# A nanobody against a Chloracidobacterium DUF5615 protein

The target is a DUF5615 domain-containing protein from Chloracidobacterium.

Target sequence: MKFLADESVDRPIVERLRQEGHQVLYIAELKPGIPDDAVLNLANQETALLLTTDKDFGELVFRQRLHMHGVILIRLAGVTPVRKAELVALAVREHLSELPRSFAVIMPGIFRVRRVSE

Starting nanobody, numbered sequentially along the chain: QVQLQESGGGLVQPGGSLRLSCAASGSVSDPLERGWYRQTPGNQRELVATIFASGTAQYADSLKGRFTISRENAENTVYLQMNSLKPEDTAIYYCKYLVYVGGAGFASYWGQGTQVTVSS

Structure prediction before any mutation:
């Protein structure tokens, strides 16, 4: 699977997904500080699932259908970065076939997914 | 306009080694990412390795330990060292540069590909 993680995503999450065999483009490594529309353009160009902790950004993208390849919103505030990495990797592994063309939310003990509307 | 040219492909026996090179011609500002992909007939291009401007490298899981990506910034080049080659490594190998072009824009440049054939 190919992901684009915006700079809100902790590096341990990115590294764990790479260890699990996923390609991850990470804005903090590529070009920190770029605006949200540049992040979206790159995710669309690279056909990557957008990975973010920014609730407003993630919901806007989904509601306005700005990124049809899929969005994963990480809502794990208060969890250590190492534990976040474990939880995100588990959710991706268990729900891999559901993630394309969907809006997924990862919360403690909860995984929700909605299809991009047709 | 940027053009990428691969070199170093060819025929090699199983267990052998090859070193692929990719050089950019034209005006290329510092690439955000340089990478190698490969493609067999009837399949999509798959990641082999990438190296970011930071120097961090990422490898496809199935290939780690046998292949090494490196770069030369002064010549704007990227290399792929391929060791312990197997027949299943037979493919067309493509280089890719990802470049930030300002504002909200990115450009991806691809080479024409170089054939690697591993057979006895």
């Amino acid at each position: 699977m190919k992901f684009l993680a915006d700079e809100s995503v902790d590096r341990p999450i990115v590294e764990r997904l790479r260890q699990e065999g996923h390609q991850v483009l990470y804005i903090a490594e590529l070009k920190p500080g770029i605006p949200d529309d540049a992040v979206l353009n790159l995710a669309n160009q690279e056909t990557a699932l957008l990975l973010t902790t920014d609730k407003d950004f993630g919901e806007l993208v989904f509601r306005q259908r700005l990124h049809m390849h899929g969005v994963i919103l990480i809502r794990l505030a208060g969890v250590t970065p190492v534990r976040k990495a474990e939880l995100v990797a588990l959710a991706v592994r268990e729900h891999l076939s559901e993630l394309p063309r969907s809006f997924a939310v990862i919360m403690p003990g909860i995984f929700r997914v909605r299809r991009v509307s047709e | 306009q940027v053009q990428l040219q691969e070199s170093g492909g060819g025929l090699v026996q199983p267990g052998g080694s090859l070193r692929l090179s990719c050089a950019a011609s034209g005006s290329v500002s510092d690439p955000l990412e340089r990478g190698w992909y490969r493609q067999t007939p009837g399949n999509q291009r798959e990641l082999v390795a990438t190296i970011f401007a930071s120097g961090t490298a990422q490898y496809a899981d199935s290939l780690k330990g046998r292949f090494t990506i490196s770069r030369e910034n002064a010549e704007n080049t990227v290399y792929l060292q391929m060791n312990s080659l197997k027949p299943e490594d037979t493919a067309i190998y493509y280089c890719k540069y990802l470049v930030y072009v300002g504002g909200a824009g990115f450009a991806s440049y691809w080479g024409q590909g170089t054939q690697v054939t591993v057979s006895s």

All structures and outcomes here are computed predictions; no binding was measured.

## The CDR loops and target residues Arg18, Lys31 and Leu42

The nanobody variant Leu32Phe/Tyr100Glu/Ala104Tyr ranks lower than the starting design. In CDR1, Phe32 lies against the target's Leu30 and Lys31 as leucine does, and in CDR3, Glu100 adds a salt bridge to that lysine. Tyr104 reaches the target's Lys31, Ile34 and Pro35, but gives up alanine's contact with target Asp37 and its backbone hydrogen bond to target Asn41. That loss may outweigh the new charge pair, although the three effects cannot be separated.

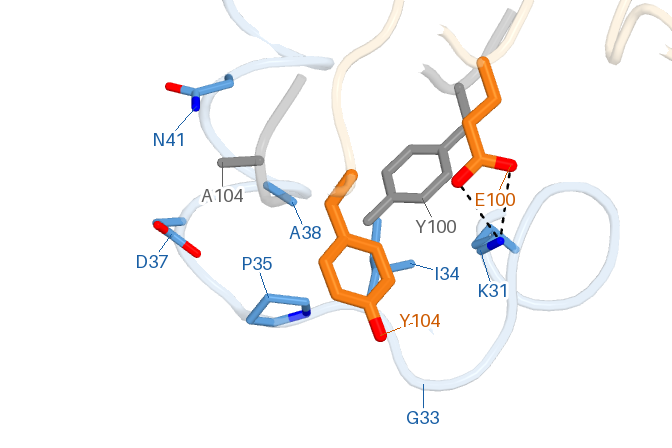
Ala104Tyr and Tyr100Glu near target Lys31, Ile34 and Asn41, with old side chains in gray, new ones in orange and target residues in blue. Only one of the repeated predictions is pictured each time, with dashes for its possible hydrogen bonds; some don't hold up in repeat predictions, and the text doesn't count them.

Phe52Arg/Gln58Trp, in CDR2, is predicted to weaken binding greatly. In the starting design, Phe52 rests on the target's Arg18 and Leu30, while Gln58 hydrogen-bonds to that arginine and to the backbone of target His22 and Val24. The variant cannot be placed reliably on the target. Plausibly, Arg52 brings one positive charge up to another, and tryptophan cannot replace an amide that both donates and accepts hydrogen bonds.

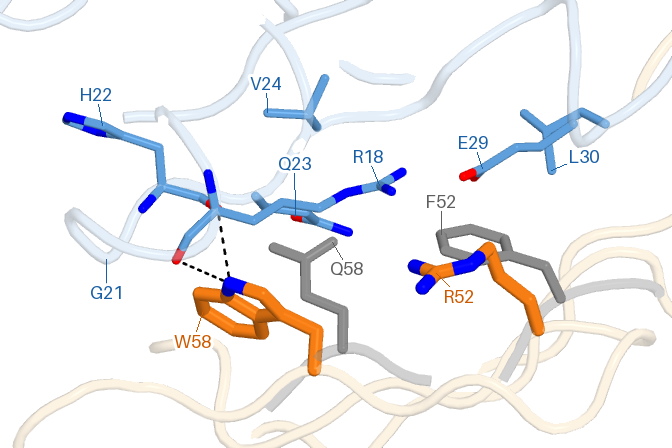
Gln58Trp and Phe52Arg with target Arg18, His22, Val24 and Leu30.

Leu32Tyr/Phe106Leu also ranks far below the start, with an uncertain binding mode. The original Phe106 covers a hydrophobic patch formed by the target's Ile34, Ala38 and Leu42. Leucine may fill it less well, or tyrosine may be too bulky where Leu32 meets target Leu30 and Lys31.

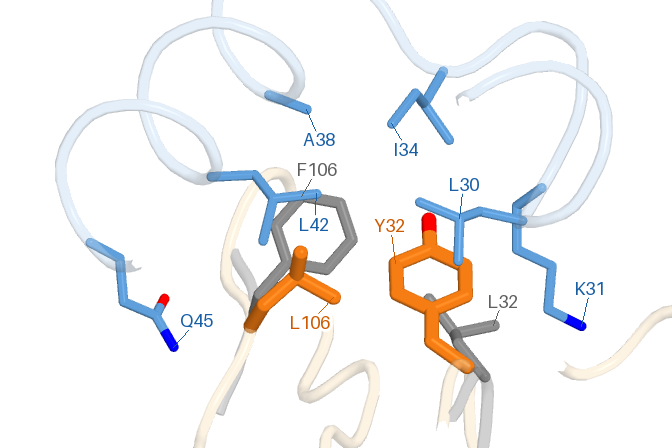
Leu32Tyr and Phe106Leu with target Leu30, Lys31, Ala38 and Leu42.

Glu33Val/Leu98Gly/Ser108Asn is predicted to be very damaging and yields no dependable complex. Glu33 only grazes the target, but Leu98 sits against target Leu42, and Ser108 hydrogen-bonds to target Gln45 and Glu46. Glycine removes a hydrophobic side chain and may loosen CDR3, while asparagine may not match the hydroxyl's geometry. The starting design remains the best so far.

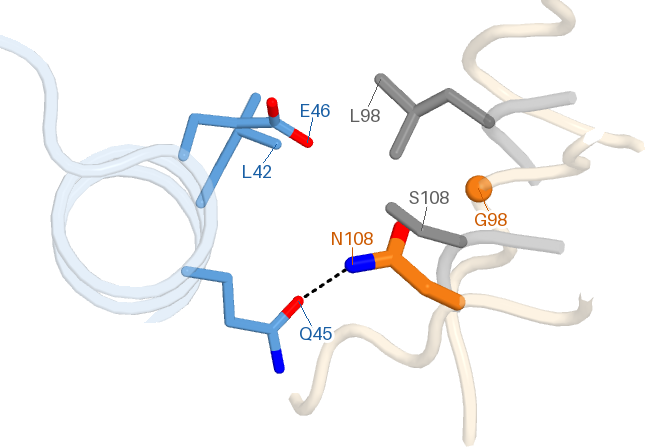
Ser108Asn and Leu98Gly beside target Leu42, Gln45 and Glu46.

## Around target Glu29 and Leu30

Ser54Asp/Tyr100Gln is predicted to strengthen binding. Gln100 keeps tyrosine's contact with target Lys31 and adds a hydrogen bond, a natural pairing of an amide with a lysine. Position 54, previously without a stable partner, now meets target Glu29, and both Asp54 and its neighbor Ala53 form main-chain hydrogen bonds with that residue. These gains seem to outweigh bringing two carboxylates together and losing Ala104's contact with target Asp37, though neither mutation can be credited alone. Both are carried forward in the new best design so far.

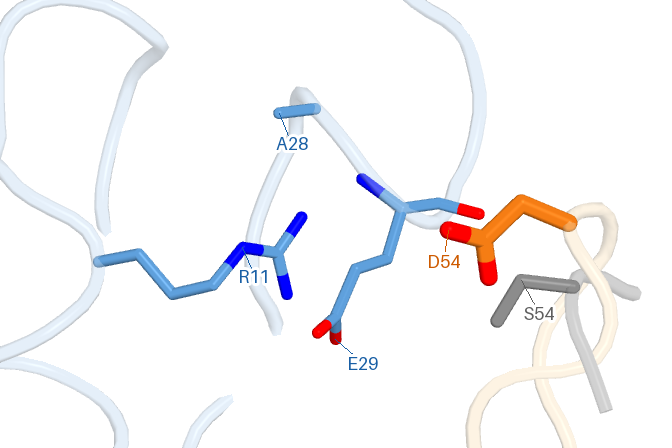
Ser54Asp with target Arg11, Ala28 and Glu29.

On this background, Phe52Ala/Phe106Trp ranks far lower. Trp106 keeps phenylalanine's contacts, reaches target Ile34 and hydrogen-bonds to the backbone of target Ala38. Ala52, however, loses the target's Arg18 and Leu30, and Ala53 loses its hydrogen bond to target Glu29. The likeliest reading is that the ring at 52 helps seat CDR2, and extra contacts in CDR3 cannot make up for it.

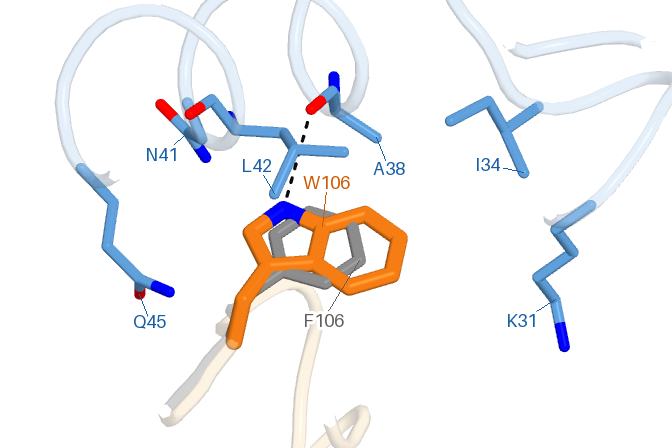
Phe106Trp among target Ile34, Ala38, Asn41 and Leu42.

A large loss of binding is predicted for Phe52Trp/Ala53Lys/Ala104Met, whose position on the target is unresolved. Each mutation enlarges a residue already in contact: Phe52 and Ala53 at target Glu29 and Leu30, and Ala104 at target Ala38 and Asn41. Crowding is a reasonable guess, even though lysine could in principle pair with the glutamate.

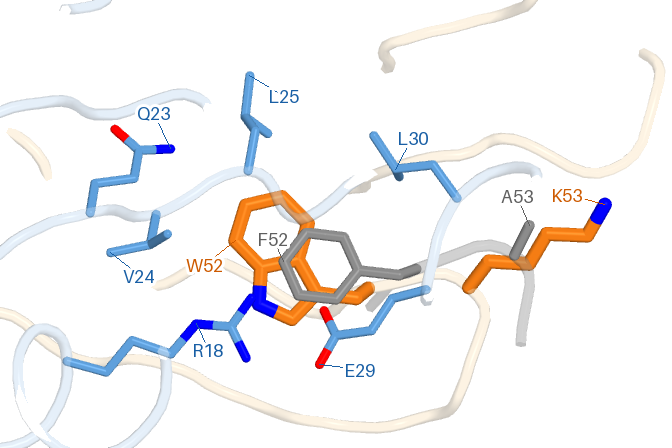
Phe52Trp and Ala53Lys near target Arg18, Glu29 and Leu30.

## The target strand at Gln23 and Val24

Gln58Trp/Phe106Tyr/Ser108Thr ranks far below the best design so far, and its modelled complex is unreliable. Tryptophan again removes the amide that bonds to the backbone of target His22 and Val24. Tyrosine also brings a hydroxyl to the largely nonpolar patch around target Leu42, and threonine adds a methyl group beside target Gln45 and Glu46. Any of these could contribute.

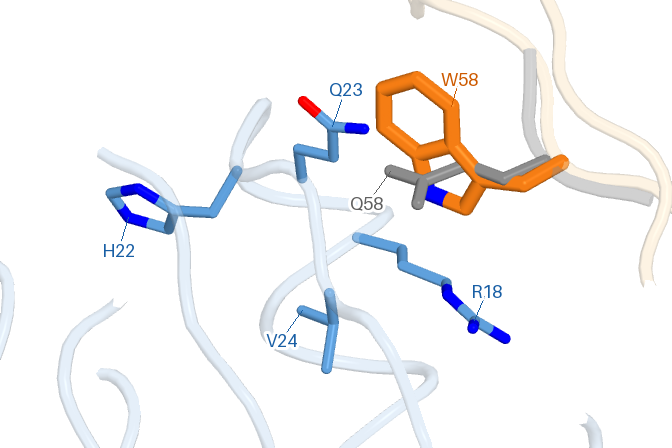
Gln58Trp near target Arg18, His22, Gln23 and Val24, with the variant superimposed on the earlier design's pose.

Leu32Ser/Gln58Tyr/Leu98Glu is expected to weaken binding sharply. No convincing arrangement emerges, so the explanation rests on the old contacts. Polar residues replace the leucines that meet target Leu30 and Leu42, and a rigid phenol is unlikely to reproduce Gln58's hydrogen bonds to the target backbone.

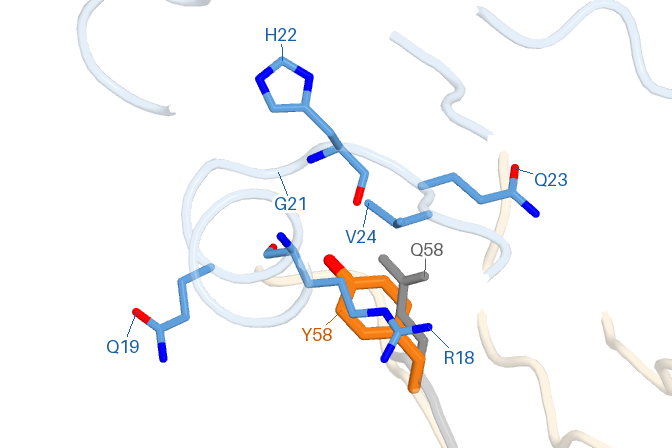
Gln58Tyr near target Arg18, His22 and Val24, with the variant overlaid on the earlier design's pose.

## The nonpolar surfaces at target Leu30 and Leu42

With Phe52Asp/Thr56Ile, the design ranks far lower and has no well-defined placement. Both original residues touch target Glu29. Aspartate might pair with target Arg18, but it would also put a negative charge near that glutamate and take the ring away from target Leu30. Isoleucine, meanwhile, removes a hydroxyl beside an acidic partner.

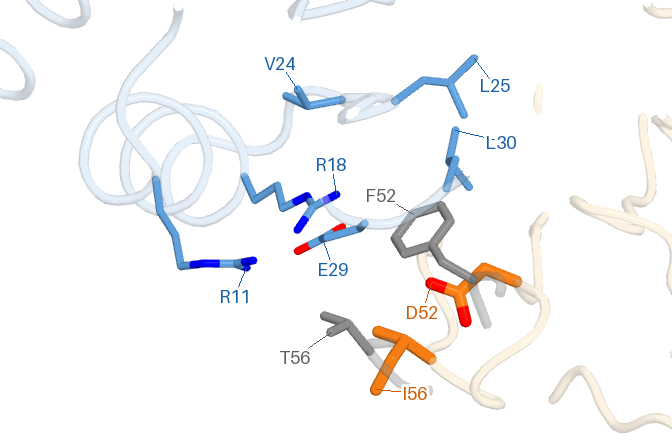
Phe52Asp and Thr56Ile with target Arg18, Glu29 and Leu30.

Leu32Phe/Leu98Gln is predicted to be severely damaging, leaving the interface uncertain. Phe32 kept its contacts with target Leu30 and Lys31 in the first variant, albeit on another background. Suspicion therefore falls more on Gln98, which offers a polar amide to target Leu42 in place of a matching hydrocarbon.

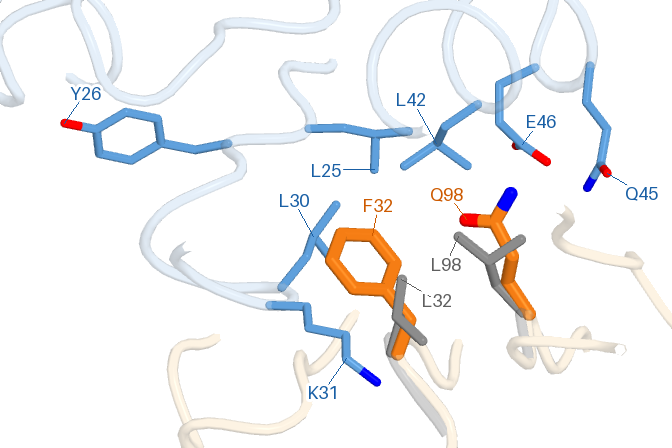
Leu32Phe and Leu98Gln near target Leu30, Lys31 and Leu42, with the variant placed on the earlier design's pose.

Gln58Thr/Phe106Met likewise ranks far lower, without a trustworthy complex. Threonine is polar but probably too short to span target Arg18, His22 and Val24 as glutamine does. Methionine is hydrophobic but lacks the flat, rigid face that Phe106 presents to target Ala38, Asn41 and Leu42.

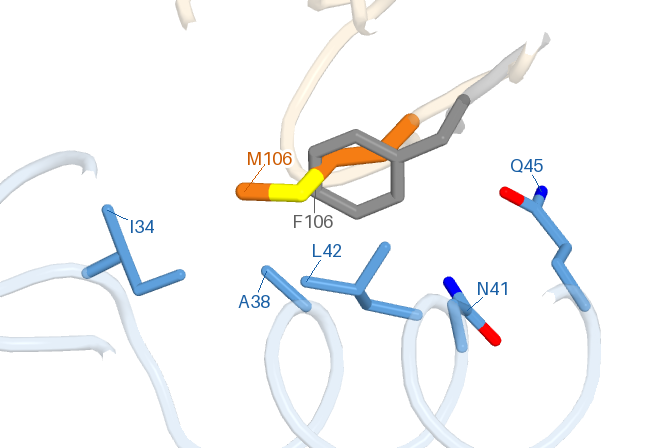
Phe106Met with target Ala38, Asn41 and Leu42.

Phe52Arg/Leu98Thr is predicted to weaken binding substantially. The nanobody adopts a different pose, in which neither new residue keeps a stable contact. Losing both the ring on target Leu30 and the leucine on target Leu42 may leave too little to hold the original orientation.

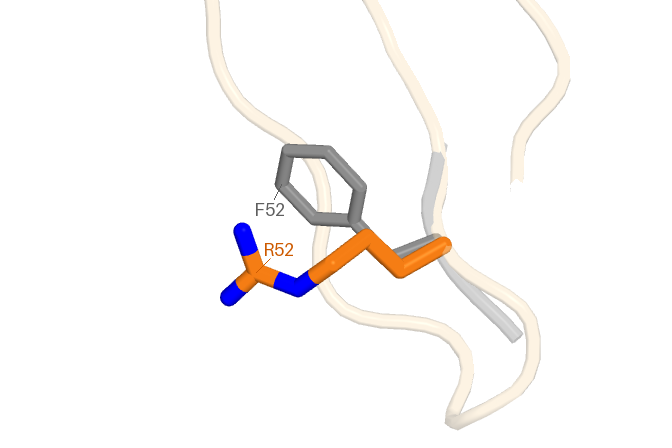
Phe52Arg with the old binder superimposed on the new pose, where no target residue is near enough to be drawn.

Leu32Met/Phe52Leu/Ala107Met ranks far below the best design so far, and the prediction does not settle on a binding mode. All the new side chains are hydrophobic, which suggests that shape also matters where Leu32 and Phe52 meet target Leu30. Alternatively, methionine may not fit where Ala107 just brushes target Gln45.

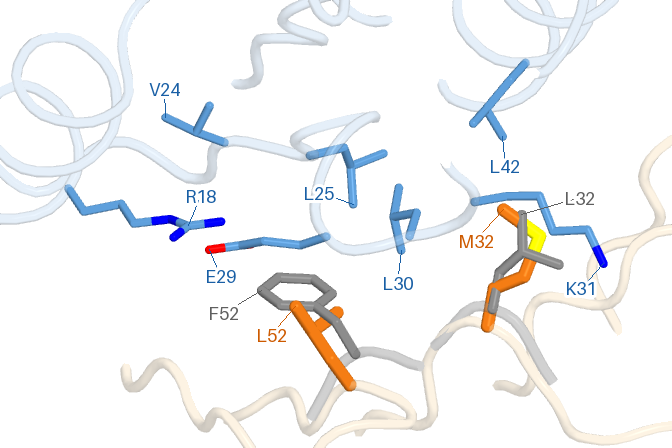
Phe52Leu and Leu32Met around target Arg18, Leu30 and Lys31.

Phe52Tyr/Phe106Ile/Ala107Thr ranks lower, though less drastically. Tyr52 stays on the target's Glu29 and Leu30, trading its Arg18 for its Leu25 and a hydrogen bond to its Val24 backbone. Ile106 keeps target Leu42 but loses target Ala38 and Asn41, while Thr107 remains marginal. Keeping a six-membered ring at 52 may limit the harm, and the reduced coverage at 106 may explain the decline.

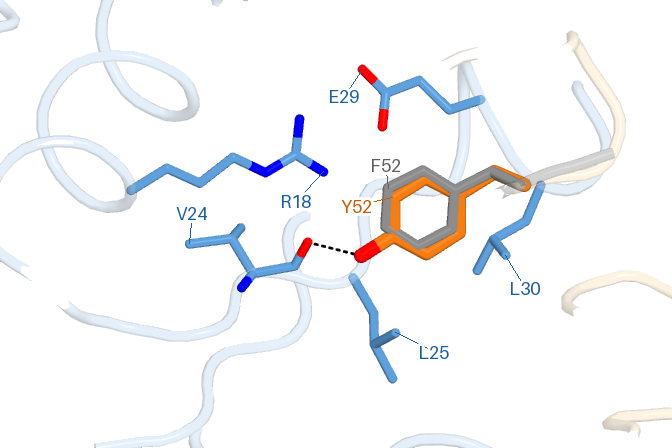
Phe52Tyr with target Arg18, Val24, Leu25 and Leu30.

## The polar edge at target Gln45 and Glu46

Lys96Arg/Ser108His is predicted to be highly damaging. Like lysine, Arg96 forms a salt bridge with target Glu46 while lying near the positive charge of target Lys2. His108 retains serine's hydrogen bonds to target Gln45 and Glu46 and adds packing against both. The contacts do not explain this result.

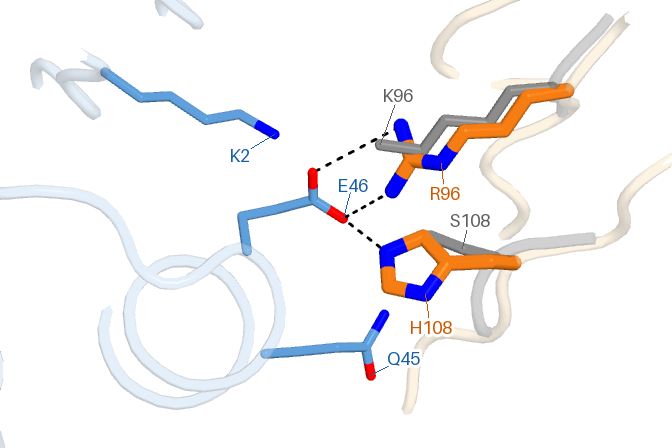
Ser108His and Lys96Arg with target Lys2, Gln45 and Glu46.

Leu32Glu/Ala104Tyr/Ser108His ranks far lower too. The nanobody moves to another surface, where His108 meets the target's His95, Glu98 and Phe111, Tyr104 makes a main-chain hydrogen bond with target Arg115, and Glu32 has no lasting partner. A charge beside target Leu30 and added bulk in CDR3 may disfavor the original site.

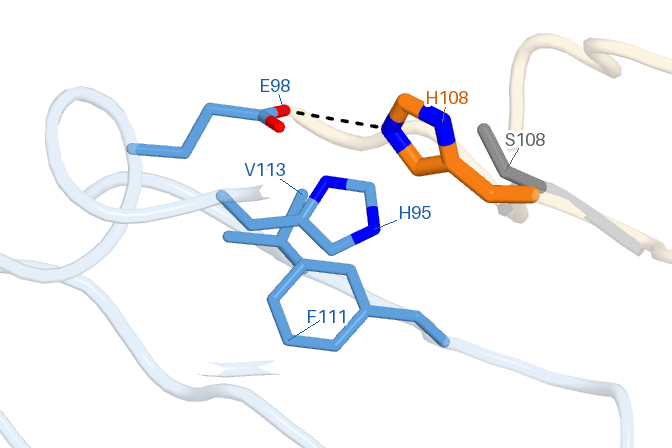
Ser108His near target His95, Glu98 and Phe111, with the old binder overlaid on the new pose.

## The loops facing target Glu29 and Ala38

Much weaker binding is predicted for Leu32Glu/Phe52Trp/Phe106Tyr, which gives no credible placement. Glu32 could in principle pair with target Lys31, but it sacrifices the hydrophobic match with target Leu30. The larger, more polar rings may also fit poorly where Phe52 meets target Glu29 and Phe106 meets target Ala38.

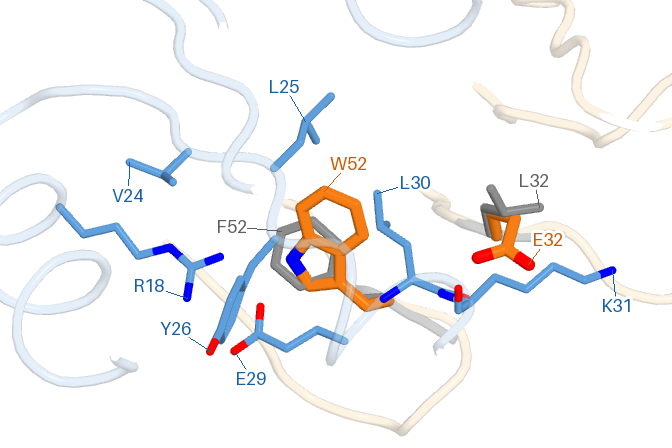
Phe52Trp and Leu32Glu near target Glu29, Leu30 and Lys31, with the variant superimposed on the earlier design's pose.

Val28Ile/Asp54Ser/Gly103Pro ranks higher than the best design so far, and all three mutations are kept. The restored Ser54 preserves the packing and main-chain hydrogen bond with target Glu29 without the charge repulsion, so those contacts do not need aspartate. Pro103 lightly touches target Ala38, where glycine had no stable contact, and may stiffen CDR3. Ala104 regains target Asp37, while Ala53 loses target Leu30. Ile28, like valine, has no regular partner on the target. Relieved repulsion and a more rigid loop are both plausible causes, but neither is isolated.

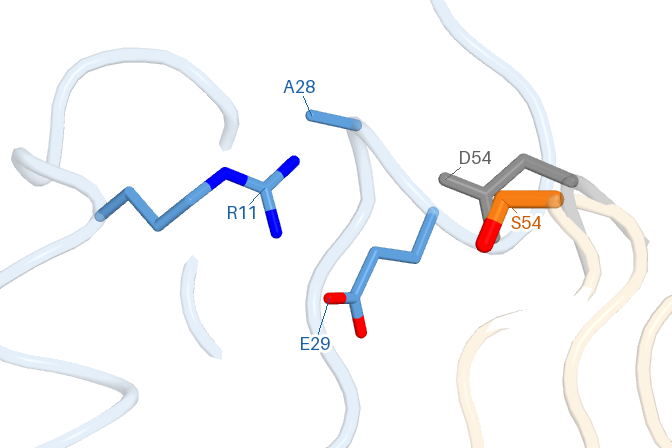
Asp54Ser with target Arg11, Ala28 and Glu29.

## The whole interface

This last variant is the best overall. It differs from the start by Val28Ile/Tyr100Gln/Gly103Pro, ranks far higher and has a confidently predicted interface.

Final nanobody: QVQLQESGGGLVQPGGSLRLSCAASGSISDPLERGWYRQTPGNQRELVATIFASGTAQYADSLKGRFTISRENAENTVYLQMNSLKPEDTAIYYCKYLVQVGPAGFASYWGQGTQVTVSS

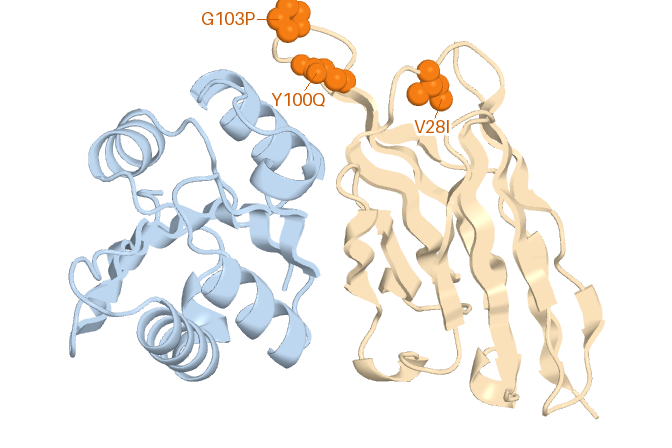
The final complex, with the target in pale blue, the nanobody in pale orange and side chains that differ from the start as orange spheres.

The predictions favor closely fitted hydrophobic side chains on two patches: the binder's Leu32 and Phe52 around target Leu30, and its Leu98 and Phe106 around target Leu42. Every variant that changes one of these ranks lower, even with conservative replacements, although each carries more than one mutation.

Around those patches, they favor well-placed polar groups. The binder's Gln58 bonds to target Arg18 and the nearby backbone, Gln100 to target Lys31, and Ser108 to target Gln45 and Glu46, with the binder's Lys96 balancing that glutamate. Framework residues Tyr37 and Leu47, never varied, hold target Gln23. Small, neutral side chains appear to suit binder positions 54 and 104, whose backbones bond to target Glu29 and Asn41, and proline is accommodated at 103.

The changes to avoid, on these predictions, are charged or much smaller residues on the hydrophobic patches, loss of the amide at binder position 58, and extra bulk at 104 or 108. An added salt bridge or a larger ring is not enough to favor a variant that gives up established contacts elsewhere.